Substitutions in a nanobody designed against pyrroloquinoline-quinone synthase

The target was a bacterial pyrroloquinoline-quinone synthase.

Target sequence: MLITDTLSPQAFEEALRAKGAFYHIHHPYHIAMHNGDATREQIQGWVANRFYYQTTIPLKDAAIMANCPDAQTRRKWVQRILDHDGSHGEDGGIEAWLRLGEAVGLSRDDLLSERHVLPGVRFAVDAYLISLVAPAGRRRPAAP

Starting nanobody, numbered sequentially rather than by an antibody scheme: EVQLVESGGGLVQAGGSLRLSCVASGITDGILFYAWYRQPPGNERDWVATILGAIPLYADSVKGRFTVSRDNAKNTLYLQMNSLEPEDTATYYCWDLDDDIWGQGTLVTVSS

The two are predicted to dock like this:
Amino acid sequence: MLITDTLSPQAFEEALRAKGAFYHIHHPYHIAMHNGDATREQIQGWVANRFYYQTTIPLKDAAIMANCPDAQTRRKWVQRILDHDGSHGEDGGIEAWLRLGEAVGLSRDDLLSERHVLPGVRFAVDAYLISLVAPAGRRRPAAP
Amino acid sequence: EVQLVESGGGLVQAGGSLRLSCVASGITDGILFYAWYRQPPGNERDWVATILGAIPLYADSVKGRFTVSRDNAKNTLYLQMNSLEPEDTATYYCWDLDDDIWGQGTLVTVSS
């Protein structure tokens, strides 16, 4: 099967997002955060665990670009990487997450060390990323 | 594709109030994890406020003056800004935390 699957750019992007949505809706603190029931510790846990996923997004974006033949769509994904990592001396979304962590009472080292990442979250995020960067033995790339 | 459009900025005298809006399109789950950041002229973006589901968080510099809220029927995030100070002058950006999507910004100028 060719890496350049016959899906349209929009359908390709939607398939990638659908695969990623499973992680977001099953995070252990998501419902408590949504309902306003979360304790300070649960908020901190949510932030630390979501930060781990956020650090993988530039890697995921690079894998998506490697499988996308359309240059205009690839330019969008390059901008996504810059949005996360920052560019030209400006901070990106990764830094915004670190500042959110500080706002909820975490240190930057609490986030950067990954010491608060739950084993199940780490396994799920790592498996998701591996599925995106694996050699072309799949029918199509995984969701963002 | 998620798109965010901020509005409600403008020129206001110190002590005044403004309400900013951020309309989200292309979202499927409502306004869940969103933030307001601001970039003063010539400076870095600073965090202002975040809403995590139903939980609001505020920078110390705006606590008691700013209120973040949402209306999921309209897919809109709001920032109510009261007792504005010249130091609040900045371009205000809406940020979708999970998708890492930013709006184009709306300028707030607070004159003394």
């Amino acid at each position: 099967m060719l890496i350049t699957d016959t899906l349209s750019p929009q359908a390709f992007e939607e398939a990638l997002r659908a695969k990623g949505a499973f992680y977001h809706i099953h995070h252990p603190y998501h419902i408590a955060m949504h309902n306003g029931d979360a304790t300070r510790e649960q908020i901190q846990g949510w932030v630390a665990n979501r930060f781990y996923y956020q650090t993988t997004i530039p890697l995921k974006d690079a894998a998506i670009m490697a499988n996308c033949p359309d240059a205009q769509t690839r330019r969008k994904w390059v901008q996504r990487i810059l949005d996360h990592d920052g560019s030209h001396g400006e901070d990106g979304g990764i830094e915004a997450w670190l500042r959110l962590g500080e706002a909820v009472g975490l240190s930057r080292d609490d986030l950067l060390s990954e010491r608060h990442v739950l084993p199940g979250v780490r396994f799920a995020v790592d498996a998701y990323l591996i599925s995106l960067v694996a050699p072309a033995g799949r029918r199509r790339p995984a969701a963002p | 594709e998620v798109q965010l459009v901020e509005s409600g900025g403008g020129l206001v005298q110190a002590g005044g109030s403004l309400r900013l809006s951020c309309v989200a399109s292309g979202i499927t789950d409502g306004i869940l994890f969103y933030a307001w950041y601001r970039q003063p002229p010539g400076n870095e973006r600073d965090w202002v406020a975040t809403i995590l589901g139903a939980i609001p968080l505020y920078a110390d510099s705006v606590k008691g003056r700013f209120t973040v809220s949402r209306d999921n029927a309209k897919n809109t995030l709001y920032l109510q800004m009261n007792s504005l100070e010249p130091e609040d002058t900045a371009t205000y950006y809406c940020w979708d935390l999970d998708d890492d999507i930013w709006g184009q910004g709306t300028l707030v100028t607070v004159s003394s």

All structures and effects on binding described here were computed, not measured.

1. The mutant F33P/I55V was computed to be unfavorable, so the starting nanobody remained the parent sequence. In CDR1, Phe33 had rested against target His30, Met33 and Trp46, whereas proline reached only Trp46. In CDR2, Val55 kept target Met33 but lost Gly36, Ala38 and Ile43. Both smaller side chains probably buried less surface.

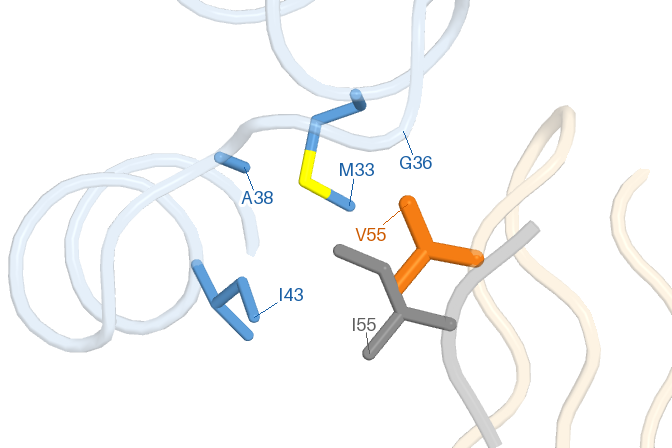
I55V beside target Met33, Gly36, Ala38 and Ile43, with the old side chain gray, the new one orange and target residues blue. Each close-up shows one of several predicted models, with close polar atoms joined by dashes; a bond that most other predictions lack is treated as absent in the text.

2. L97Y/D100S, in CDR3, was computed to be favorable and became the parent sequence. Leu97 had contacted only target Trp97; tyrosine also reached target Ala96 and Leu100 and made a backbone hydrogen bond to Trp97. As the nanobody shifted, its Ser100 kept the hydrogen bond to target His84, lost that to Arg80 and settled against Asp83. Broader aromatic packing and removal of a negative charge near Asp83 may both have helped.

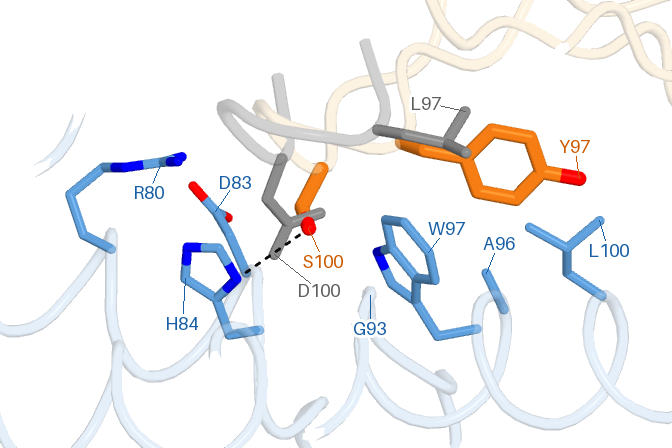
L97Y/D100S with target Arg80, Asp83, His84, Ala96, Trp97 and Leu100.

3. An unfavorable effect was computed for L52G/I55L, which was discarded. Binder Leu52 had lain against target Met33, Trp46 and Leu100, but glycine only grazed Met33. Binder Leu55 held target Ile43 while losing Met33, and the nanobody moved. Removing a side chain from this hydrophobic patch was the likelier cost.

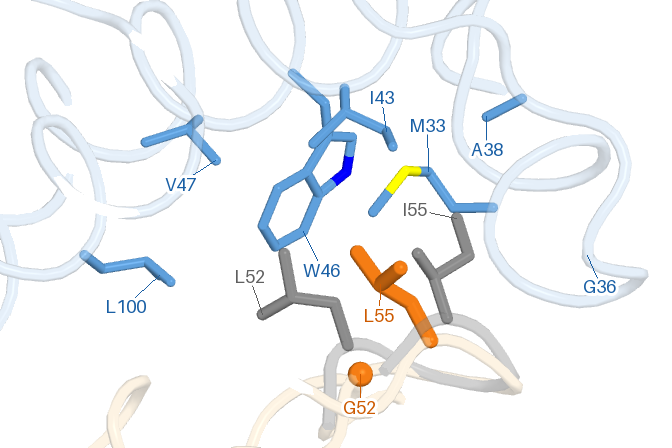
L52G/I55L with target Met33, Ile43, Trp46 and Leu100.

4. A54I/Y97I was computed to be strongly unfavorable. Binder Ile54 touched target Gly36 but lacked alanine's main-chain hydrogen bond with Met33. Binder Ile97 stayed against target Trp97 and Leu100, without tyrosine's Ala96 contact or backbone hydrogen bond. A branched side chain may have fitted poorly at either site.

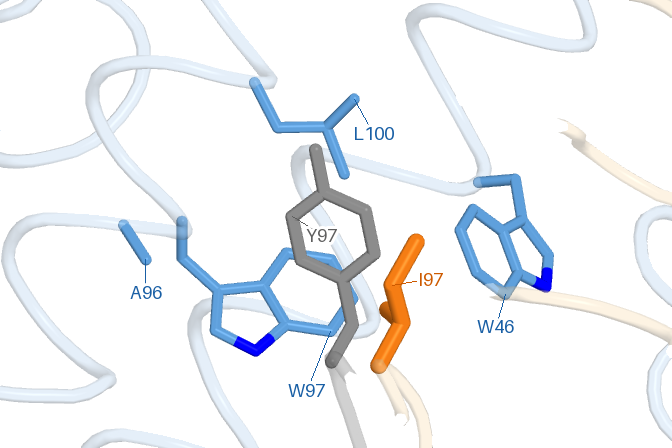
Y97I with target Trp46, Ala96, Trp97 and Leu100.

5. For L52I/D99E the computed effect was favorable, and both substitutions entered the parent sequence. Binder Ile52 retained target Trp46 and Leu100, though not Met33. Binder Glu99 preserved the backbone hydrogen bond to target Arg80 and added a salt bridge with it. Glutamate's longer reach plausibly explained the gain, although neither substitution was tested alone.

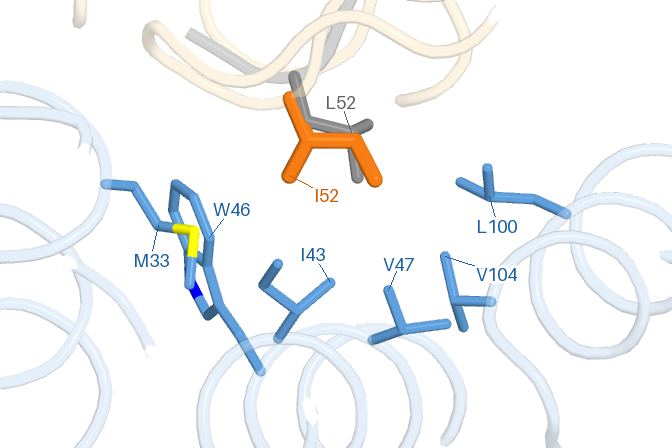
L52I with target Met33, Ile43, Trp46 and Leu100.

6. The mutant D29K/I31V/L32V/L57N was computed to be markedly unfavorable. Binder Val31 gained target Met33 and His34, while binder residue 32 left His30 and His34; positions 29 and 57 remained peripheral. The nanobody shifted and its Glu99 lost the salt bridge with target Arg80, suggesting a cost that extended beyond the substituted sites.

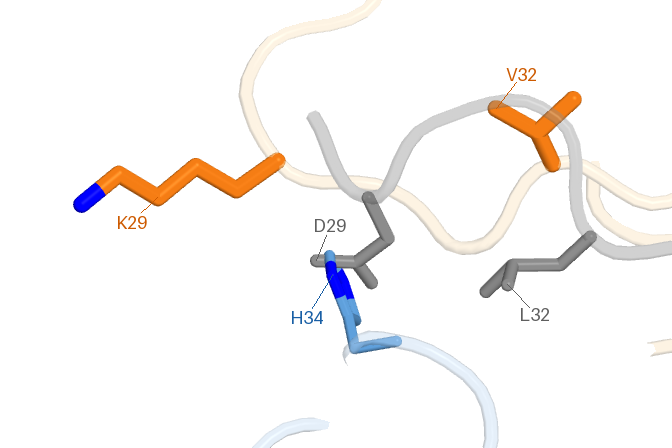
D29K/L32V near target His34, with the old binder superimposed on the new pose.

7. I55L/L57V was computed to be neutral, leaving the parent sequence unchanged. Binder Leu55 kept target Ile43 but not Gly36, and binder Val57, like the leucine before it, only brushed target Ala103. This edge of CDR2 appeared to tolerate exchanges among aliphatic residues.

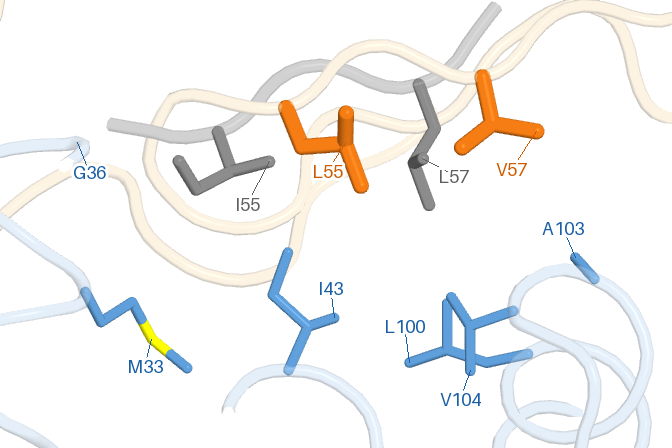
I55L/L57V with target Gly36, Ile43, Ala103 and Val104.

8. Little change was computed for A54G/I55L, which was not retained. Binder Gly54 gave up alanine's main-chain hydrogen bond with target Met33 and its contact with His34, while binder Leu55 again held target Ile43. The alanine's interactions therefore seemed dispensable.

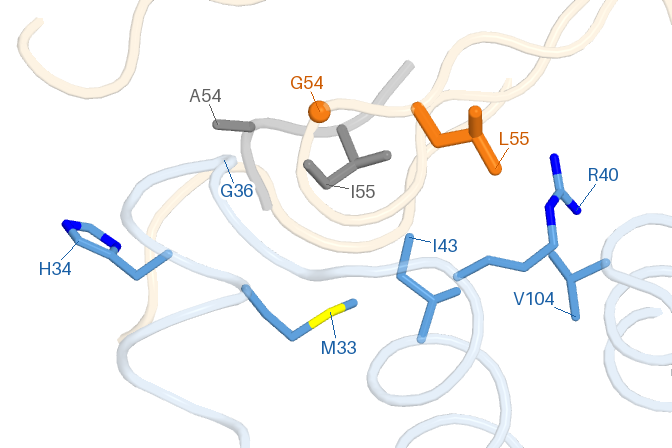
A54G/I55L with target Met33, His34, Gly36 and Ile43.

9. G53L/I55P/D98I/S100K was computed to be highly unfavorable. The mutant could not be placed reliably, so its contacts were unknown. In the parent sequence, Asp98 formed a salt bridge with target Arg50 and a hydrogen bond to Gln54, which an isoleucine side chain could not supply. Lysine might also have been too large for serine's place against target Asp83 and His84, but no single cause could be assigned.

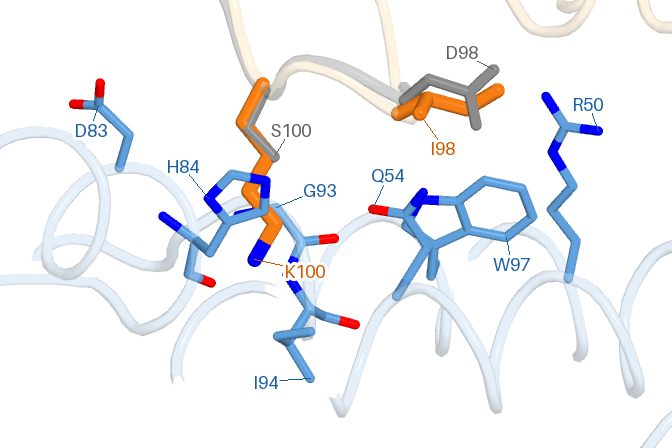
D98I/S100K near target Arg50, Gln54, Asp83 and His84, with the mutant superimposed on the earlier design's pose.

10. The computed effect of L32N/Y97F was unfavorable. Binder Asn32 lost leucine's contacts with target His30 and His34, whereas binder Phe97 reproduced those of tyrosine. Either the change in CDR1 or the missing hydroxyl could have mattered; the contacts did not settle which.

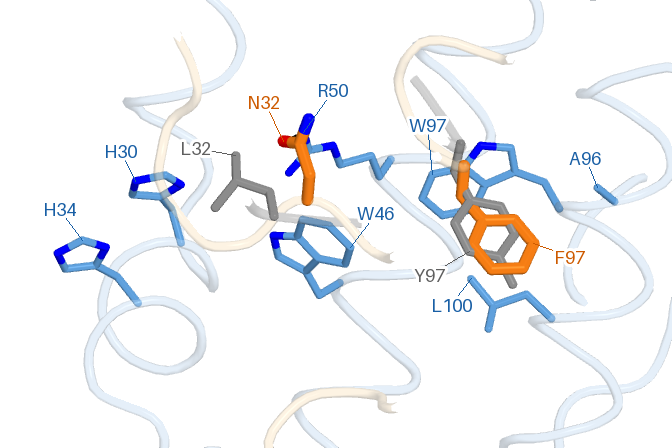
L32N/Y97F with target His30, His34, Ala96, Trp97 and Leu100.

11. A strongly unfavorable effect was computed for L32F/Y97N. No dependable model of the complex emerged. Small, polar asparagine was probably a poor replacement for a ring that had covered target Ala96, Trp97 and Leu100, although added bulk at binder position 32 may have contributed.

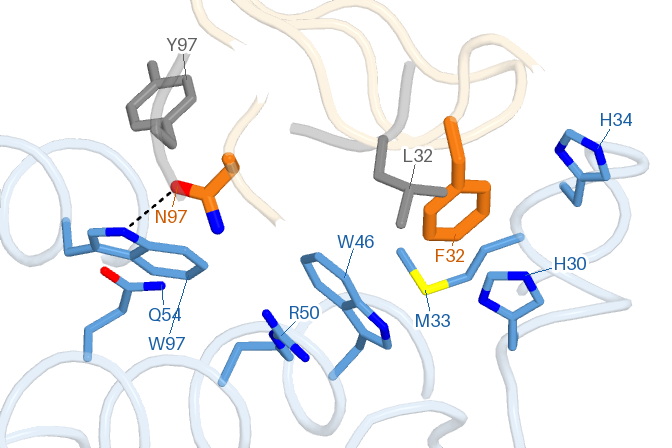
L32F/Y97N with target His30, His34, Trp46 and Trp97.

12. F33Y/A54V was computed to be unfavorable. Binder Phe33 by now contacted target Trp46, Arg50, Trp97 and Leu100, and tyrosine kept only Trp46 and Arg50, perhaps because its hydroxyl suited the largely nonpolar site poorly. Binder Val54 also lost the hydrogen bond with target Met33. Since glycine had done so without evident penalty, any cost of valine more likely came from its bulk.

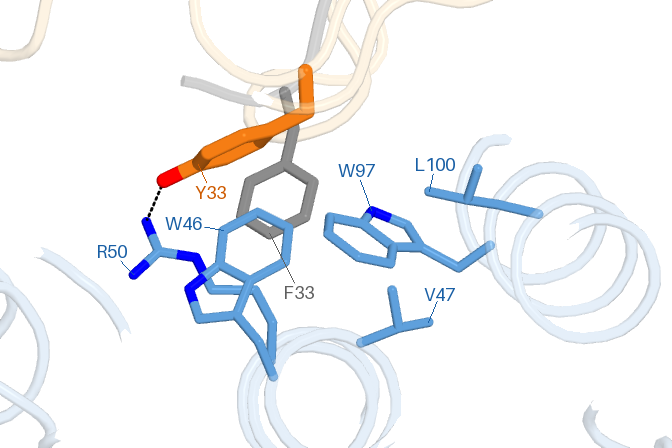
F33Y with target Trp46, Arg50, Trp97 and Leu100.

13. The mutant I52P/W95F was computed to be roughly neutral and was not carried forward. Binder Pro52 traded target Trp46 and Leu100 for Ile43, and binder Phe95 kept target Ala96 but not Gly93. New contacts elsewhere, including binder Ile31 with target His30, may have offset these losses.

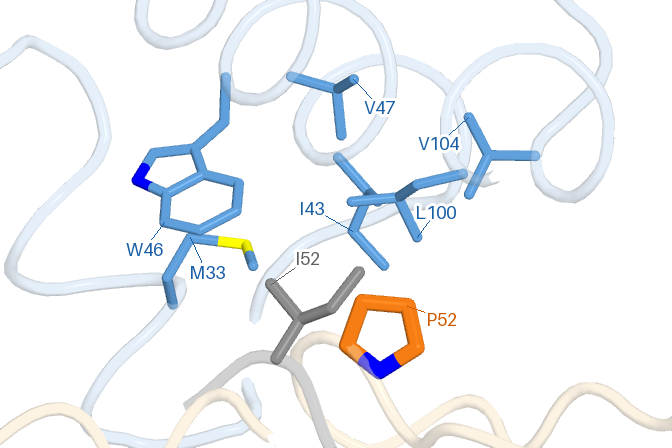
I52P with target Ile43, Trp46 and Leu100.

14. For L57V/S100D, the computed outcome was strongly unfavorable. Binder Val57 met target Val104, but binder Asp100 lost serine's close fit against target Asp83 and His84. Because L57V had been tolerated in mutant 7, repulsion between the new aspartate and Asp83 was the more plausible cause.

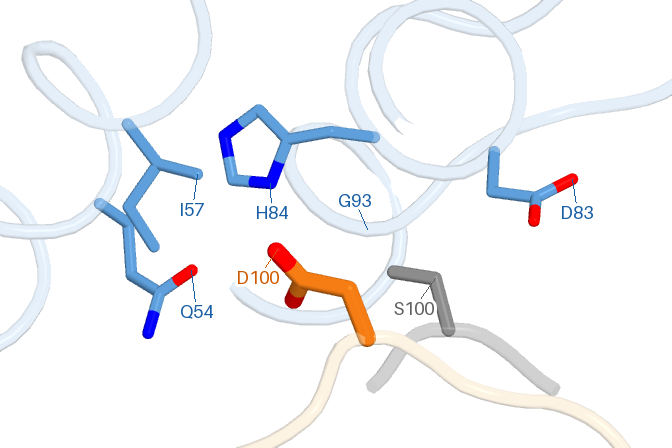
S100D with target Ile57, Asp83 and His84.

15. L32H/A54G made no appreciable computed difference, and the parent sequence stood. Binder His32 lost target His30 and His34, and binder Gly54 again lacked the bond to target Met33. Binder Ile31 and Asn72 engaged His34 instead, possibly compensating. Loss of the Leu32 contacts was thus not necessarily costly.

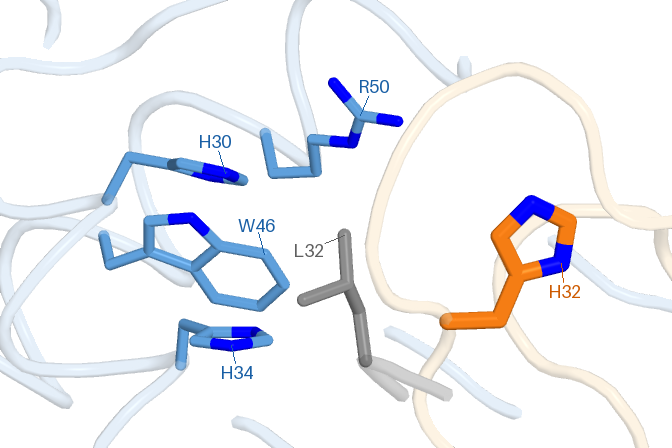
L32H with target His30, His34, Trp46 and Arg50.

16. I52D/E99Q was computed to be very unfavorable. In a shifted complex, binder Asp52 left target Trp46 and Leu100 and hydrogen-bonded to His26. Binder Gln99 kept the backbone bond to target Arg80 but, being uncharged, lost the salt bridge. The new polar contact apparently could not repay the lost hydrophobic packing and charge pairing.

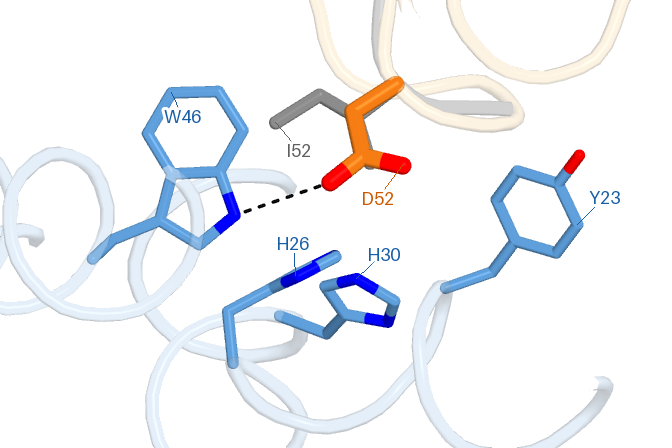
I52D near target Tyr23, His26, His30 and Trp46, with the old binder superimposed on the new pose.

17. A large unfavorable effect was computed for Y97L/I101L. Binder Leu97 contacted target Trp46 and Trp97 but no longer Ala96 or Leu100, while binder residue 101 stayed marginal. The nanobody moved, and its Glu99 lost the salt bridge with target Arg80. The aromatic ring may therefore have helped to position CDR3 as a whole.

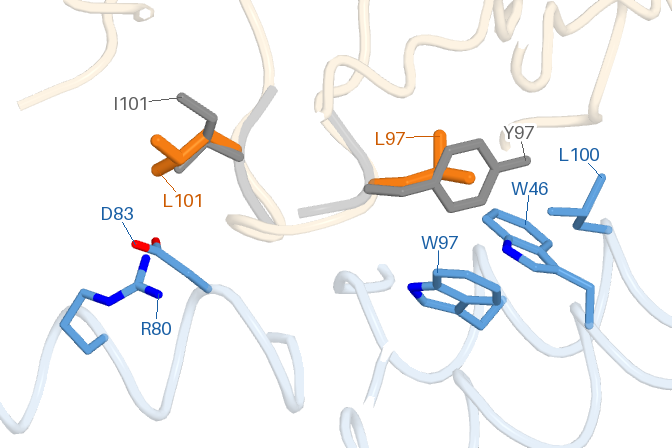
Y97L/I101L near target Trp46, Arg80, Asp83, Trp97 and Leu100, with the old binder superimposed on the new pose.

18. F33P/I55L/L57V/S100A was computed to be favorable and replaced the parent sequence. Binder Pro33 lost target Arg50 but held Trp46, Trp97 and Leu100, whereas in mutant 1 it had reached only Trp46. Nearby, binder Ile31 gained target His30, Met33 and His34. Binder Leu55 met target Ile43, Val57 met target Ala103, and Ala100 stayed against target Asp83 and His84. Proline may have reshaped CDR1 usefully in this background, outweighing the loss of the backbone hydrogen bond from binder Tyr97, but its contribution was not isolated.

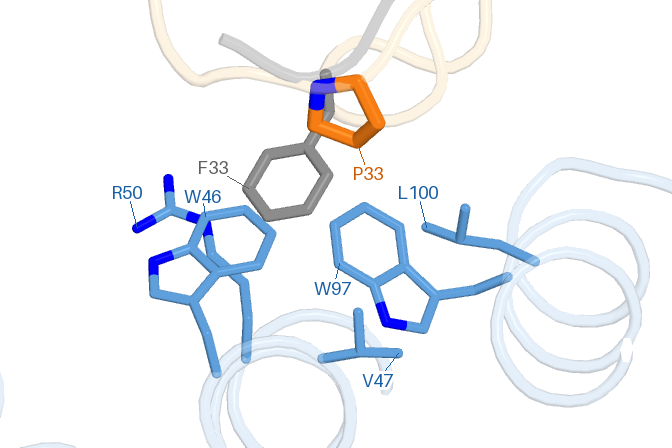
F33P with target Trp46, Arg50, Trp97 and Leu100.

Mutant 18 was the best design overall. It differed from the start by F33P/L52I/I55L/L57V/L97Y/D99E/D100A, a combination computed to be strongly favorable, and its interface was predicted with confidence.

Final sequence: EVQLVESGGGLVQAGGSLRLSCVASGITDGILPYAWYRQPPGNERDWVATIIGALPVYADSVKGRFTVSRDNAKNTLYLQMNSLEPEDTATYYCWDYDEAIWGQGTLVTVSS

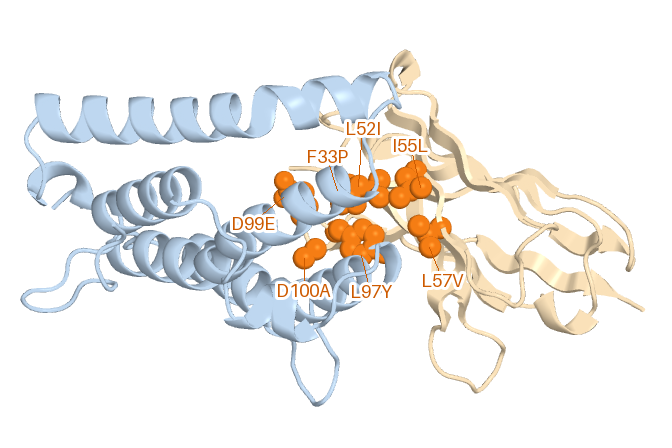
The whole final complex, with the target pale blue, the binder pale orange and side chains that differ from the start as orange spheres.

The predictions favored nonpolar coverage of the target's helical surface around Trp46, Ala96, Trp97 and Leu100. On the binder, this meant tyrosine at position 97, supported by Trp95, a nonpolar side chain such as isoleucine at 52, and phenylalanine or, in a suitable background, proline at 33, with Ile31 extending the contact toward target His34. Beside this patch they favored acidic residues facing arginines, binder Asp98 with target Arg50 and binder Glu99 with target Arg80, and a small, uncharged serine or alanine at binder position 100 against target Asp83 and His84. Binder position 55 accepted isoleucine or leucine, and 57 leucine or valine.

The binder residues to avoid, as inferred from mutants that all combined several substitutions, were glycine or aspartate at 52, tyrosine at 33, valine or isoleucine at 54, uncharged residues at 98 or 99, aspartate or lysine at 100, and replacements for Tyr97, especially nonaromatic ones.